The binder covers a surface near the start of the target chain, where an extended loop runs into a short helix and neighbouring strands border the site. The target is a Uma2 family endonuclease from a Chloroflexota bacterium, possibly just one domain of it.

Target sequence: MLKRSLATEFTAEQYLALEDVSDTKHEFYDGKIYDMAGGTPDHNLVSANMITALNNALAQTPCRVFDSDMRILIEDEELYTHPDVSVVCGKMQFDPKSKSTLTNPIVLVEAMSPSTRAYDRGAKFKFYKKIPSLQELVLVESERAHVEVLRRIPRGQWTIEIYNDLDAVAVLKTIEGEISLRQIYAKVTWLD

The starting design, a 64-residue minibinder: REREEREFEDDEDDREFQIEIFEELLKKLKKMLKKGPGNSDSPEELKELLKILIKLLKSLGKDK

Structure prediction before any mutation:
Amino acid sequence: MLKRSLATEFTAEQYLALEDVSDTKHEFYDGKIYDMAGGTPDHNLVSANMITALNNALAQTPCRVFDSDMRILIEDEELYTHPDVSVVCGKMQFDPKSKSTLTNPIVLVEAMSPSTRAYDRGAKFKFYKKIPSLQELVLVESERAHVEVLRRIPRGQWTIEIYNDLDAVAVLKTIEGEISLRQIYAKVTWLD
Amino acid sequence: REREEREFEDDEDDREFQIEIFEELLKKLKKMLKKGPGNSDSPEELKELLKILIKLLKSLGKDK
């Protein structure tokens, strides 16, 4: 599925101005403003469960956890987007054009739906790799037990760890945290 | 032919999105104007909204 986009080119300043007055969120890349799909109940639930798990694991750390209303700028691509969850530790850095747009997350989480799966695993990961601070990307499928932890290692490479059993415990080495899949998938509709 | 049909469908989806955004912003403008000049709304906010609306309207008109 191709994302809908507005027909004309905008500057980042014009995009940010639109976002300030719009009731919905949008992505910005290469002068174009793109529509963002809404989440299913299970997508939104998994995102909320991830926020809870991360806040618990990070309670005694200088890290902050944000929901999808936190806008992220990928500076090298001038890409503005809204990950489902973002984690930043220590001092937050912001876009000079927007004091509410974060530039230095250390962990990002994307809850995947069938409509976003190919984009999240392909093009979006390619963009996220260009965030210098980013150490881990967590991909969580919302319609089955499946979690991937992509972790930055030296020489610009990344490893992938896959967890697909509800009894598994996902390891996020960057935050020295463990999150059980039962916690991630608590109360999803396909477990009832 | 398949290429032309595919590009036409993408253009229709994009046009629908643009109309949706235009209608949303127009609704916002109407709300701001109903509050009247005695409201503390910033003139800069009104100017930016109008610029965006004009830009969206111009691009809709290009597909004559």
């Amino acid at each position: 599925m191709l994302k809908r986009s507005l027909a004309t080119e905008f500057t980042a300043e014009q995009y940010l101005a639109l976002e300030d007055v719009s009731d919905t969120k949008h992505e910005f890349y290469d002068g174009k403003i793109y529509d963002m799909a809404g989440g299913t109940p299970d997508h939104n639930l998994v995102s909320a469960n991830m926020i809870t798990a991360l806040n618990n694991a990070l309670a005694q750390t200088p890290c902050r956890v944000f929901d999808s209303d936190m806008r992220i700028l990928i500076e090298d691509e001038e890409l503005y987007t809204h990950p489902d969850v973002s984690v930043v530790c220590g001092k937050m850095q912001f876009d000079p054009k927007s004091k509410s747009t974060l530039t230095n997350p250390i962990v990002l989480v994307e809850a995947m739906s069938p409509s976003t799966r190919a984009y999240d695993r392909g093009a979006k990961f390619k963009f996220y790799k260009k965030i210098p601070s980013l150490q881990e990307l967590v991909l969580v499928e919302s319609e089955r037990a499946h979690v991937e932890v992509l972790r930055r290692i030296p020489r610009g490479q990344w490893t992938i760890e896959i967890y697909n059993d509800l009894d598994a415990v996902a390891v996020l080495k960057t935050i020295e945290g463990e999150i059980s899949l039962r916690q991630i998938y608590a109360k999803v509709t396909w477990l009832d | 032919r398949e290429r032309e049909e595919r590009e036409f469908e993408d253009d229709e989806d994009d046009r629908e999105f643009q109309i949706e955004i235009f209608e949303e912003l127009l609704k916002k403008l109407k709300k701001m104007l109903k509050k009247g000049p005695g409201n503390s709304d910033s003139p800069e906010e009104l100017k930016e909204l109008l610029k965006i609306l004009i830009k969206l309207l111009k691009s809709l008109g290009k597909d004559k």

All structures and binding effects here are computed, and none is measured.

The binder's second helix lies against target residues R4 to A7 and reaches target H26, Y34 and D35. Its third helix meets the target's loop and short helix. Each mutant is made from, and compared with, the best design so far, which I call the working design. Mutations always refer to the binder, and target residues are labelled as such.

Mutant I52V is predicted to enhance affinity. The isoleucine rests against target L18, whereas the shorter valine sits against target F10 and Q14. Binder I21 takes over from binder L25 at target L18, and binder L49 gains target A17, although binder E45 ends up near the like-charged target D20. Removing one carbon seems to let the helices settle differently, and I52V enters the working design.

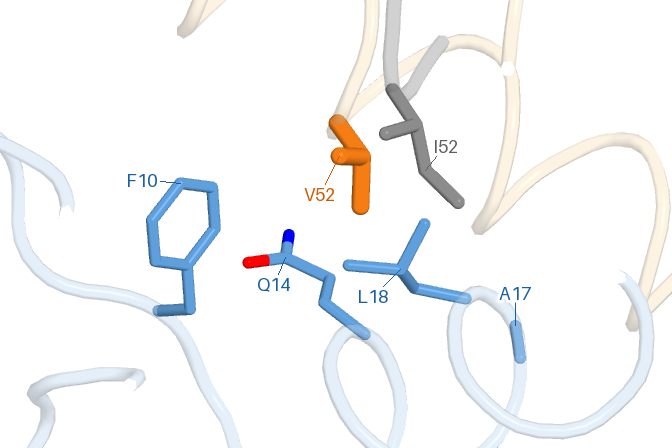
I52V beside target F10, Q14, A17 and L18, with the old side chain in gray, the new one in orange and target residues in blue. The close-ups each come from a single predicted structure, whose polar contacts are dashed; the text follows the consensus of the predictions, so the two can differ.

With F17M+E20D+E45F+E48K, predicted engagement of the target falls sharply. The mutant cannot be placed reliably, so only the old contacts offer clues. Binder F17 nestles among target R4, S5, L6, H26, Y34 and D35, and binder E20 forms a salt bridge with target R4. Methionine lacks the ring and aspartate has less reach, but the four mutations cannot be judged separately.

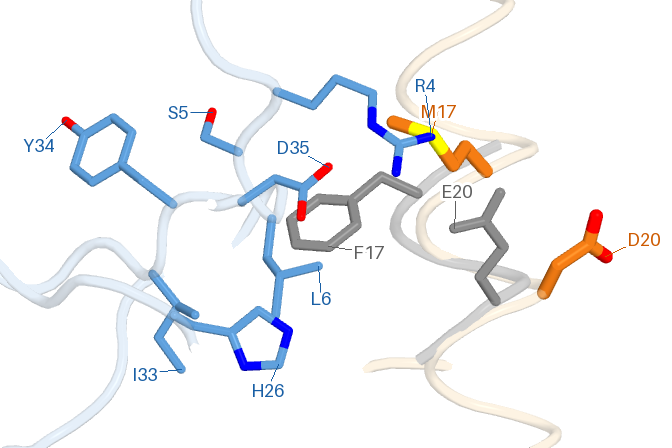
F17M and E20D laid onto the working design's pose, near target R4, L6, H26 and Y34.

What happens with I21R+E48H is that predicted binding drops steeply, leaving no dependable model of the complex. Binder I21 lies against target L6 and L18, a greasy spot where arginine's charge would probably be costly. The mutation at 48, beside target E13 and Q14, may also contribute.

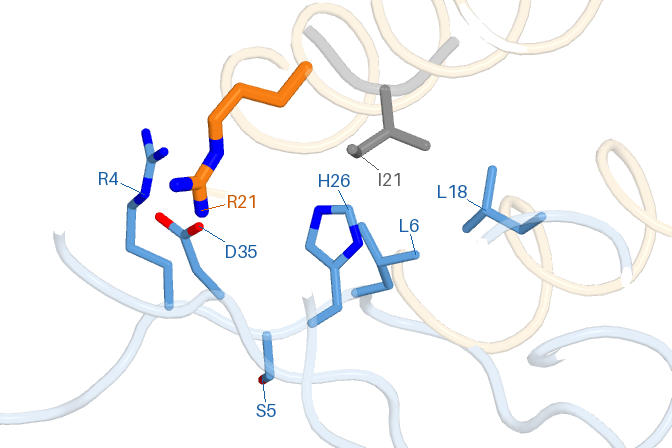
I21R laid onto the working design's pose, near target L6, L18 and H26.

F17Q is predicted to lower affinity greatly, and the binder's position becomes uncertain. This time a single mutation is responsible. Glutamine puts a flexible, polar amide where a flat ring spans the target's loop and its H26, Y34 and D35, so I infer that the ring is an anchor.

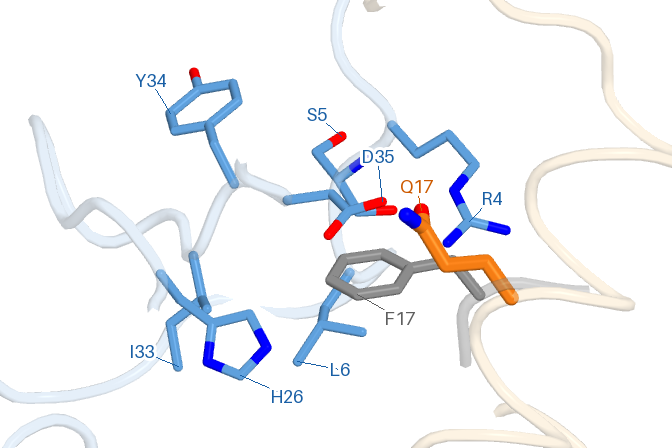
F17Q laid onto the working design's pose, among target R4, S5, L6, H26, Y34 and D35.

Modelled engagement stays about the same with K51E. The lysine only grazes target Q14, while the glutamate makes a hydrogen bond to it. A bond at the exposed rim competes with water, which may explain why it buys so little. The working design keeps K51.

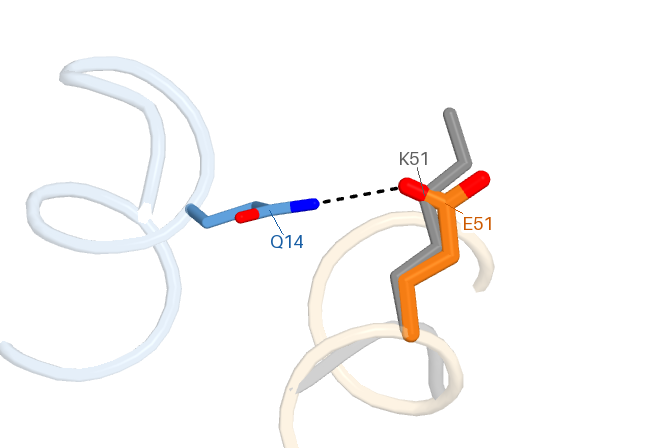
K51E beside target Q14.

For E45D+L49I, predicted binding goes down. Aspartate 45 withdraws from the like-charged target D20 but finds no lasting partner. Isoleucine 49 keeps target V21 and loses target A17, while binder L25 regains target L18. The poorer fit at 49 is a plausible cause, though it is not isolated, and neither mutation is kept.

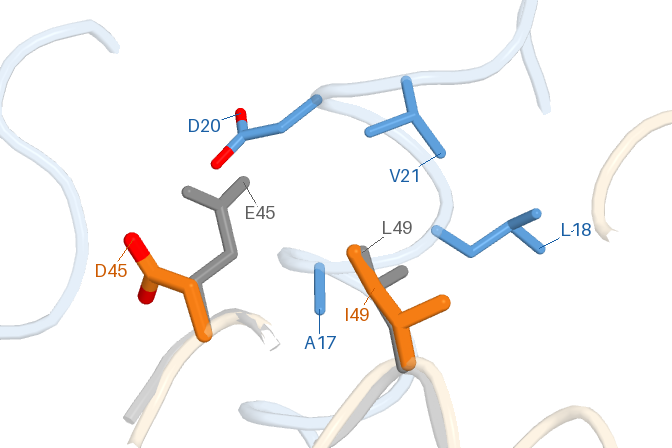
L49I and E45D beside target A17, L18, D20 and V21.

E20D+E48Q+K51P+L56W comes out as strongly affinity-lowering in the prediction, with no trustworthy placement. Proline at 51 would interrupt the third helix's backbone hydrogen bonds, tryptophan may be too large where leucine 56 meets target L6, and aspartate 20 may fall short of target R4. Any of these could be enough.

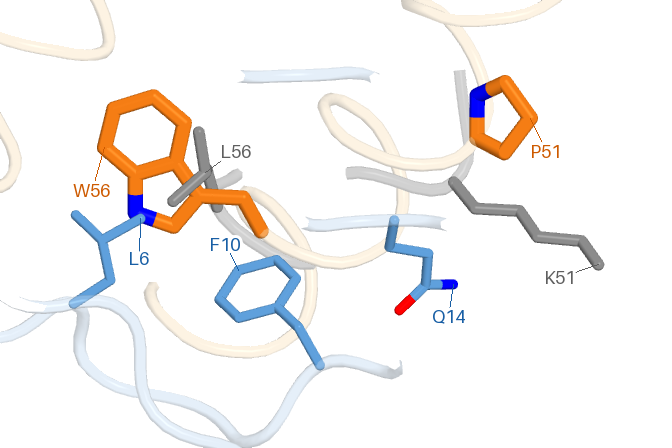
L56W and K51P near target L6, F10 and Q14.

Computed engagement weakens severely with F17M+Q18M+L49I+S59F, and the binding mode is unresolved. The ring at 17 is gone again, and methionine 18 cannot reproduce glutamine's hydrogen bond to the backbone of target A7. Phenylalanine also adds bulk where serine 59 only skims target A7 and T8, so there are several suspects.

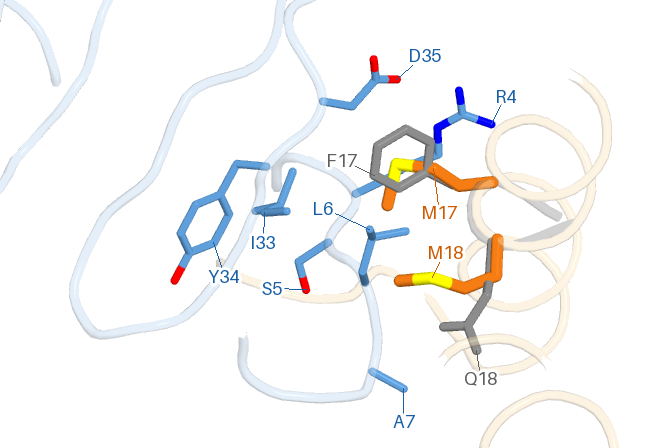
F17M and Q18M laid onto the working design's pose, near target R4, L6, A7 and Y34.

With L56D+S59N, predicted binding goes far down and the model cannot settle on an arrangement. Aspartate brings a charge to the spot where leucine touches target L6. That looks the likelier problem, since serine 59 is peripheral, but both new residues are also relatively poor helix formers.

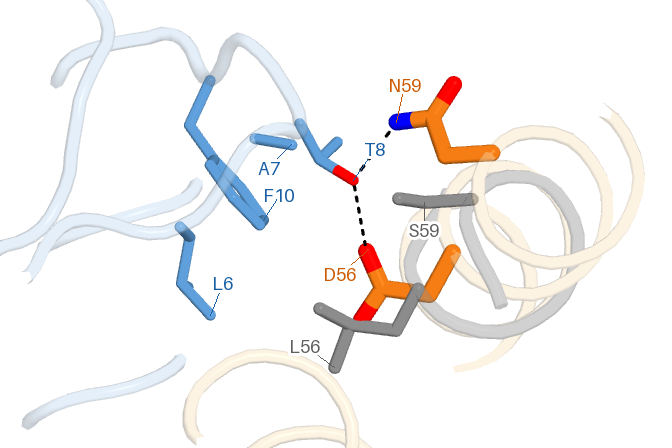
L56D and S59N near target L6, A7, T8 and F10.

The prediction marks E16R+F17T+E48Y+K55R as much weaker in affinity, without a credible docked structure. Threonine is far too small to stand in for the ring at 17, and arginine 16 puts a positive charge near target R4. Binder K55, which hydrogen-bonds to target Q14 and the backbone of target E9, is replaced too. Given F17Q, losing the ring could account for the result by itself.

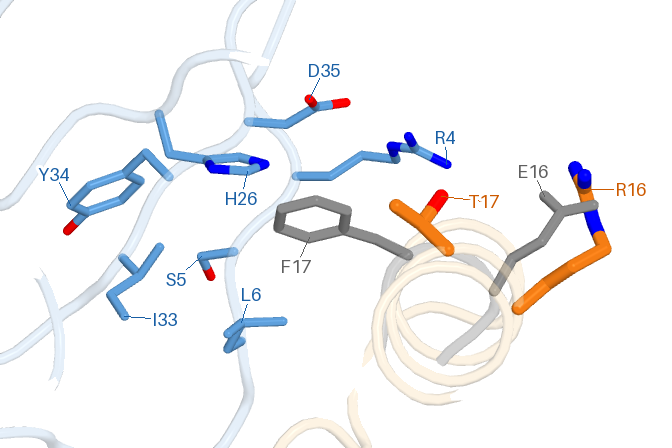
F17T and E16R laid onto the working design's pose, near target R4, L6, H26 and Y34.

Predicted engagement strengthens with E48I+S59A. Glutamate 48 lies against target E13 and Q14, whereas isoleucine lies against target Q14 and A17. This takes an acid away from an acidic neighbour and offers the target's alanine a nonpolar partner. Alanine 59, a good helix former, just brushes target A7, and binder L25 returns to target L18. The contacts point toward 48, but the credit belongs to the pair, and both are carried forward.

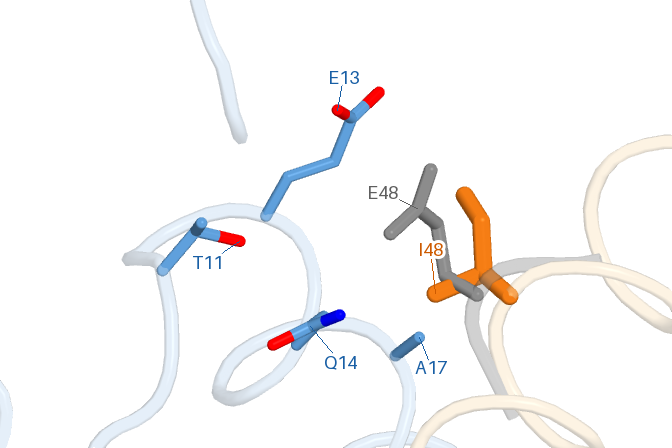
E48I beside target T11, E13, Q14 and A17.

Under E24M+K55I, modelled binding more or less stays put. Methionine 24 still touches target S22, giving up hydrogen bonds to that serine and the backbone of target D23 while escaping the repulsion from D23. Isoleucine 55 keeps the contacts with target T8 and F10 but loses the lysine's hydrogen bonds. Either gains and losses cancel or these bonds matter little. The working design is unchanged.

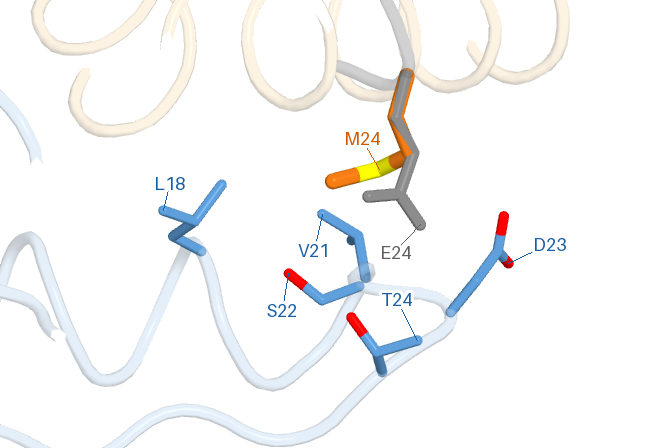
E24M beside target V21, S22 and D23.

D10G+I21K+L25P+I48R is expected to cut affinity drastically, and no reliable complex emerges. Lysine replaces the isoleucine touching target L6, L18 and H26, proline lands inside the second helix at a contact with target L18, and arginine replaces the isoleucine against target A17. Both the fold and the nonpolar face could suffer.

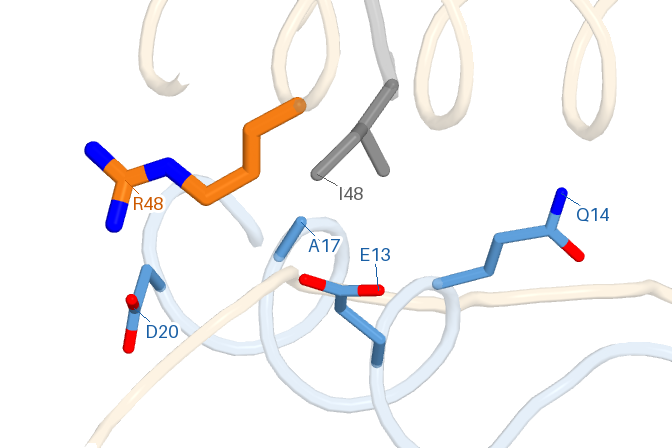
I48R laid onto the working design's pose, near target E13, Q14, A17 and D20.

Engagement fades heavily in the prediction for D10E+E20W+E24K+K55V, and the binder's placement is in doubt. Tryptophan 20 cannot form the salt bridge with target R4, and valine 55 is both short and unable to hydrogen-bond through its side chain. Since the mutant with changes at 24 and 55 held its ground, position 20 is my first suspect, although the substitutions there were different.

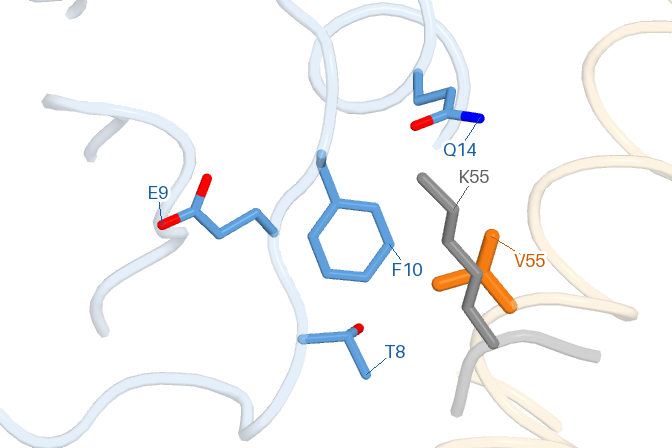
K55V near target T8, E9, F10 and Q14.

The effect of D10M+E24M+E45K+L56I is that predicted binding goes up. Methionine 10 reaches target A7, where aspartate had no stable contact. Lysine 45 turns repulsion from target D20 into a salt bridge, and methionine 24 removes the acid beside target D23 while staying on target S22. Isoleucine 56 shifts from target L6 to F10. Elsewhere, binder K28 gains target V21 and binder K55 leaves target T8. Better charge matching and new nonpolar contacts may both help, and all four mutations join the working design together.

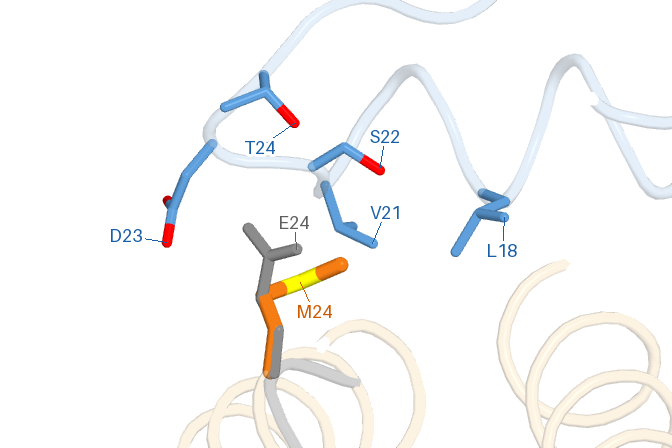
E24M near target L18, V21, S22 and D23.

D13E+K51E is predicted to roughly preserve affinity. Residue 13 touches target R4 as either acid, and residue 51 makes only glancing contact with target Q14 either way. The salt bridge from binder K45 to target D20 disappears with little consequence, a reason not to credit the previous gain to that bridge alone. These mutations are not kept.

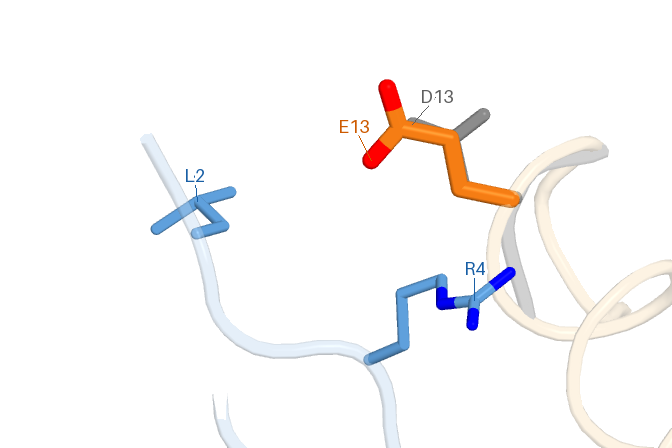
D13E beside target L2 and R4.

Predicted engagement collapses with G61K, and the complex can no longer be modelled with confidence. Glycine 61 has no persistent contact with the target, so the contacts do not explain this. Glycine may allow a backbone shape needed at the end of the third helix, but that is a guess.

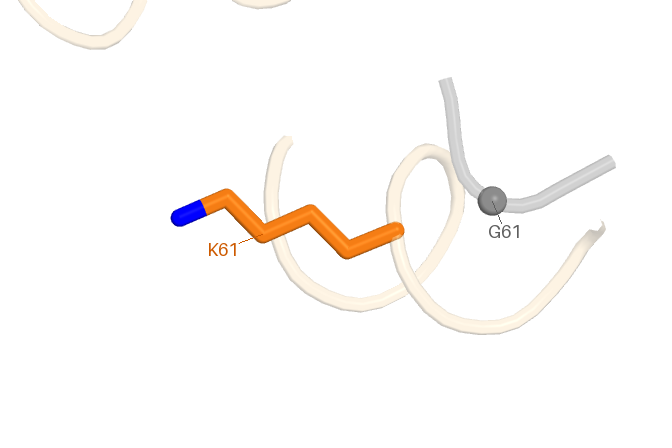
G61K, with no target residue close enough to be drawn.

The best design overall carries D10M+E24M+E45K+E48I+I52V+L56I+S59A. It is predicted to bind far better than the start, and its interface is modelled with confidence.

Final sequence: REREEREFEMDEDDREFQIEIFEMLLKKLKKMLKKGPGNSDSPEKLKILLKVLIKILKALGKDK

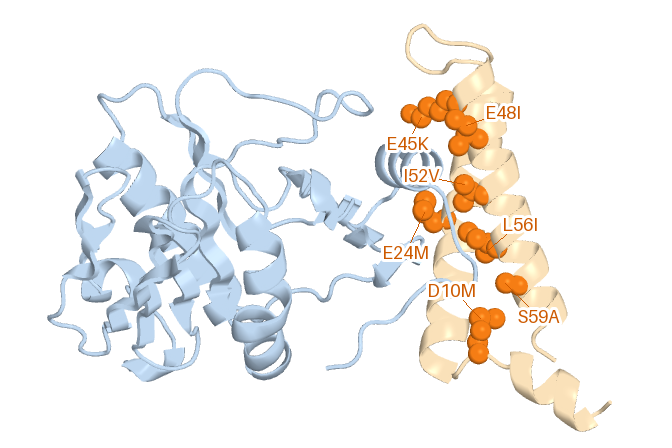
The whole final complex, with the target in pale blue, the binder in pale orange and side chains that differ from the start as orange spheres.

For this target, the predictions favor an aromatic anchor at binder position 17, with phenylalanine set among target R4, S5, L6, H26, Y34 and D35. Around it they favor a nonpolar face: binder I21 and L25 at target L18, binder I48 and L49 at target A17, and binder V52 and I56 at target F10. Fit matters too, since valine beats isoleucine at 52.

At the edges, the favored design has binder E20 against target R4, binder K45 and K28 against target D20 and D23, and binder M10 and M24 on target A7 and S22. Binder D14, Q18 and K55 hydrogen-bond to the backbone of the target's loop. These roles are not tested individually, and positions 13, 51 and 55 show some tolerance.

The clearest things to avoid are glutamine at 17 and lysine at 61. With less certainty, because they come in combinations, the predictions also disfavor other replacements of F17 or E20, charges at 21 or 56, isoleucine at 49, and prolines within the contacting helices.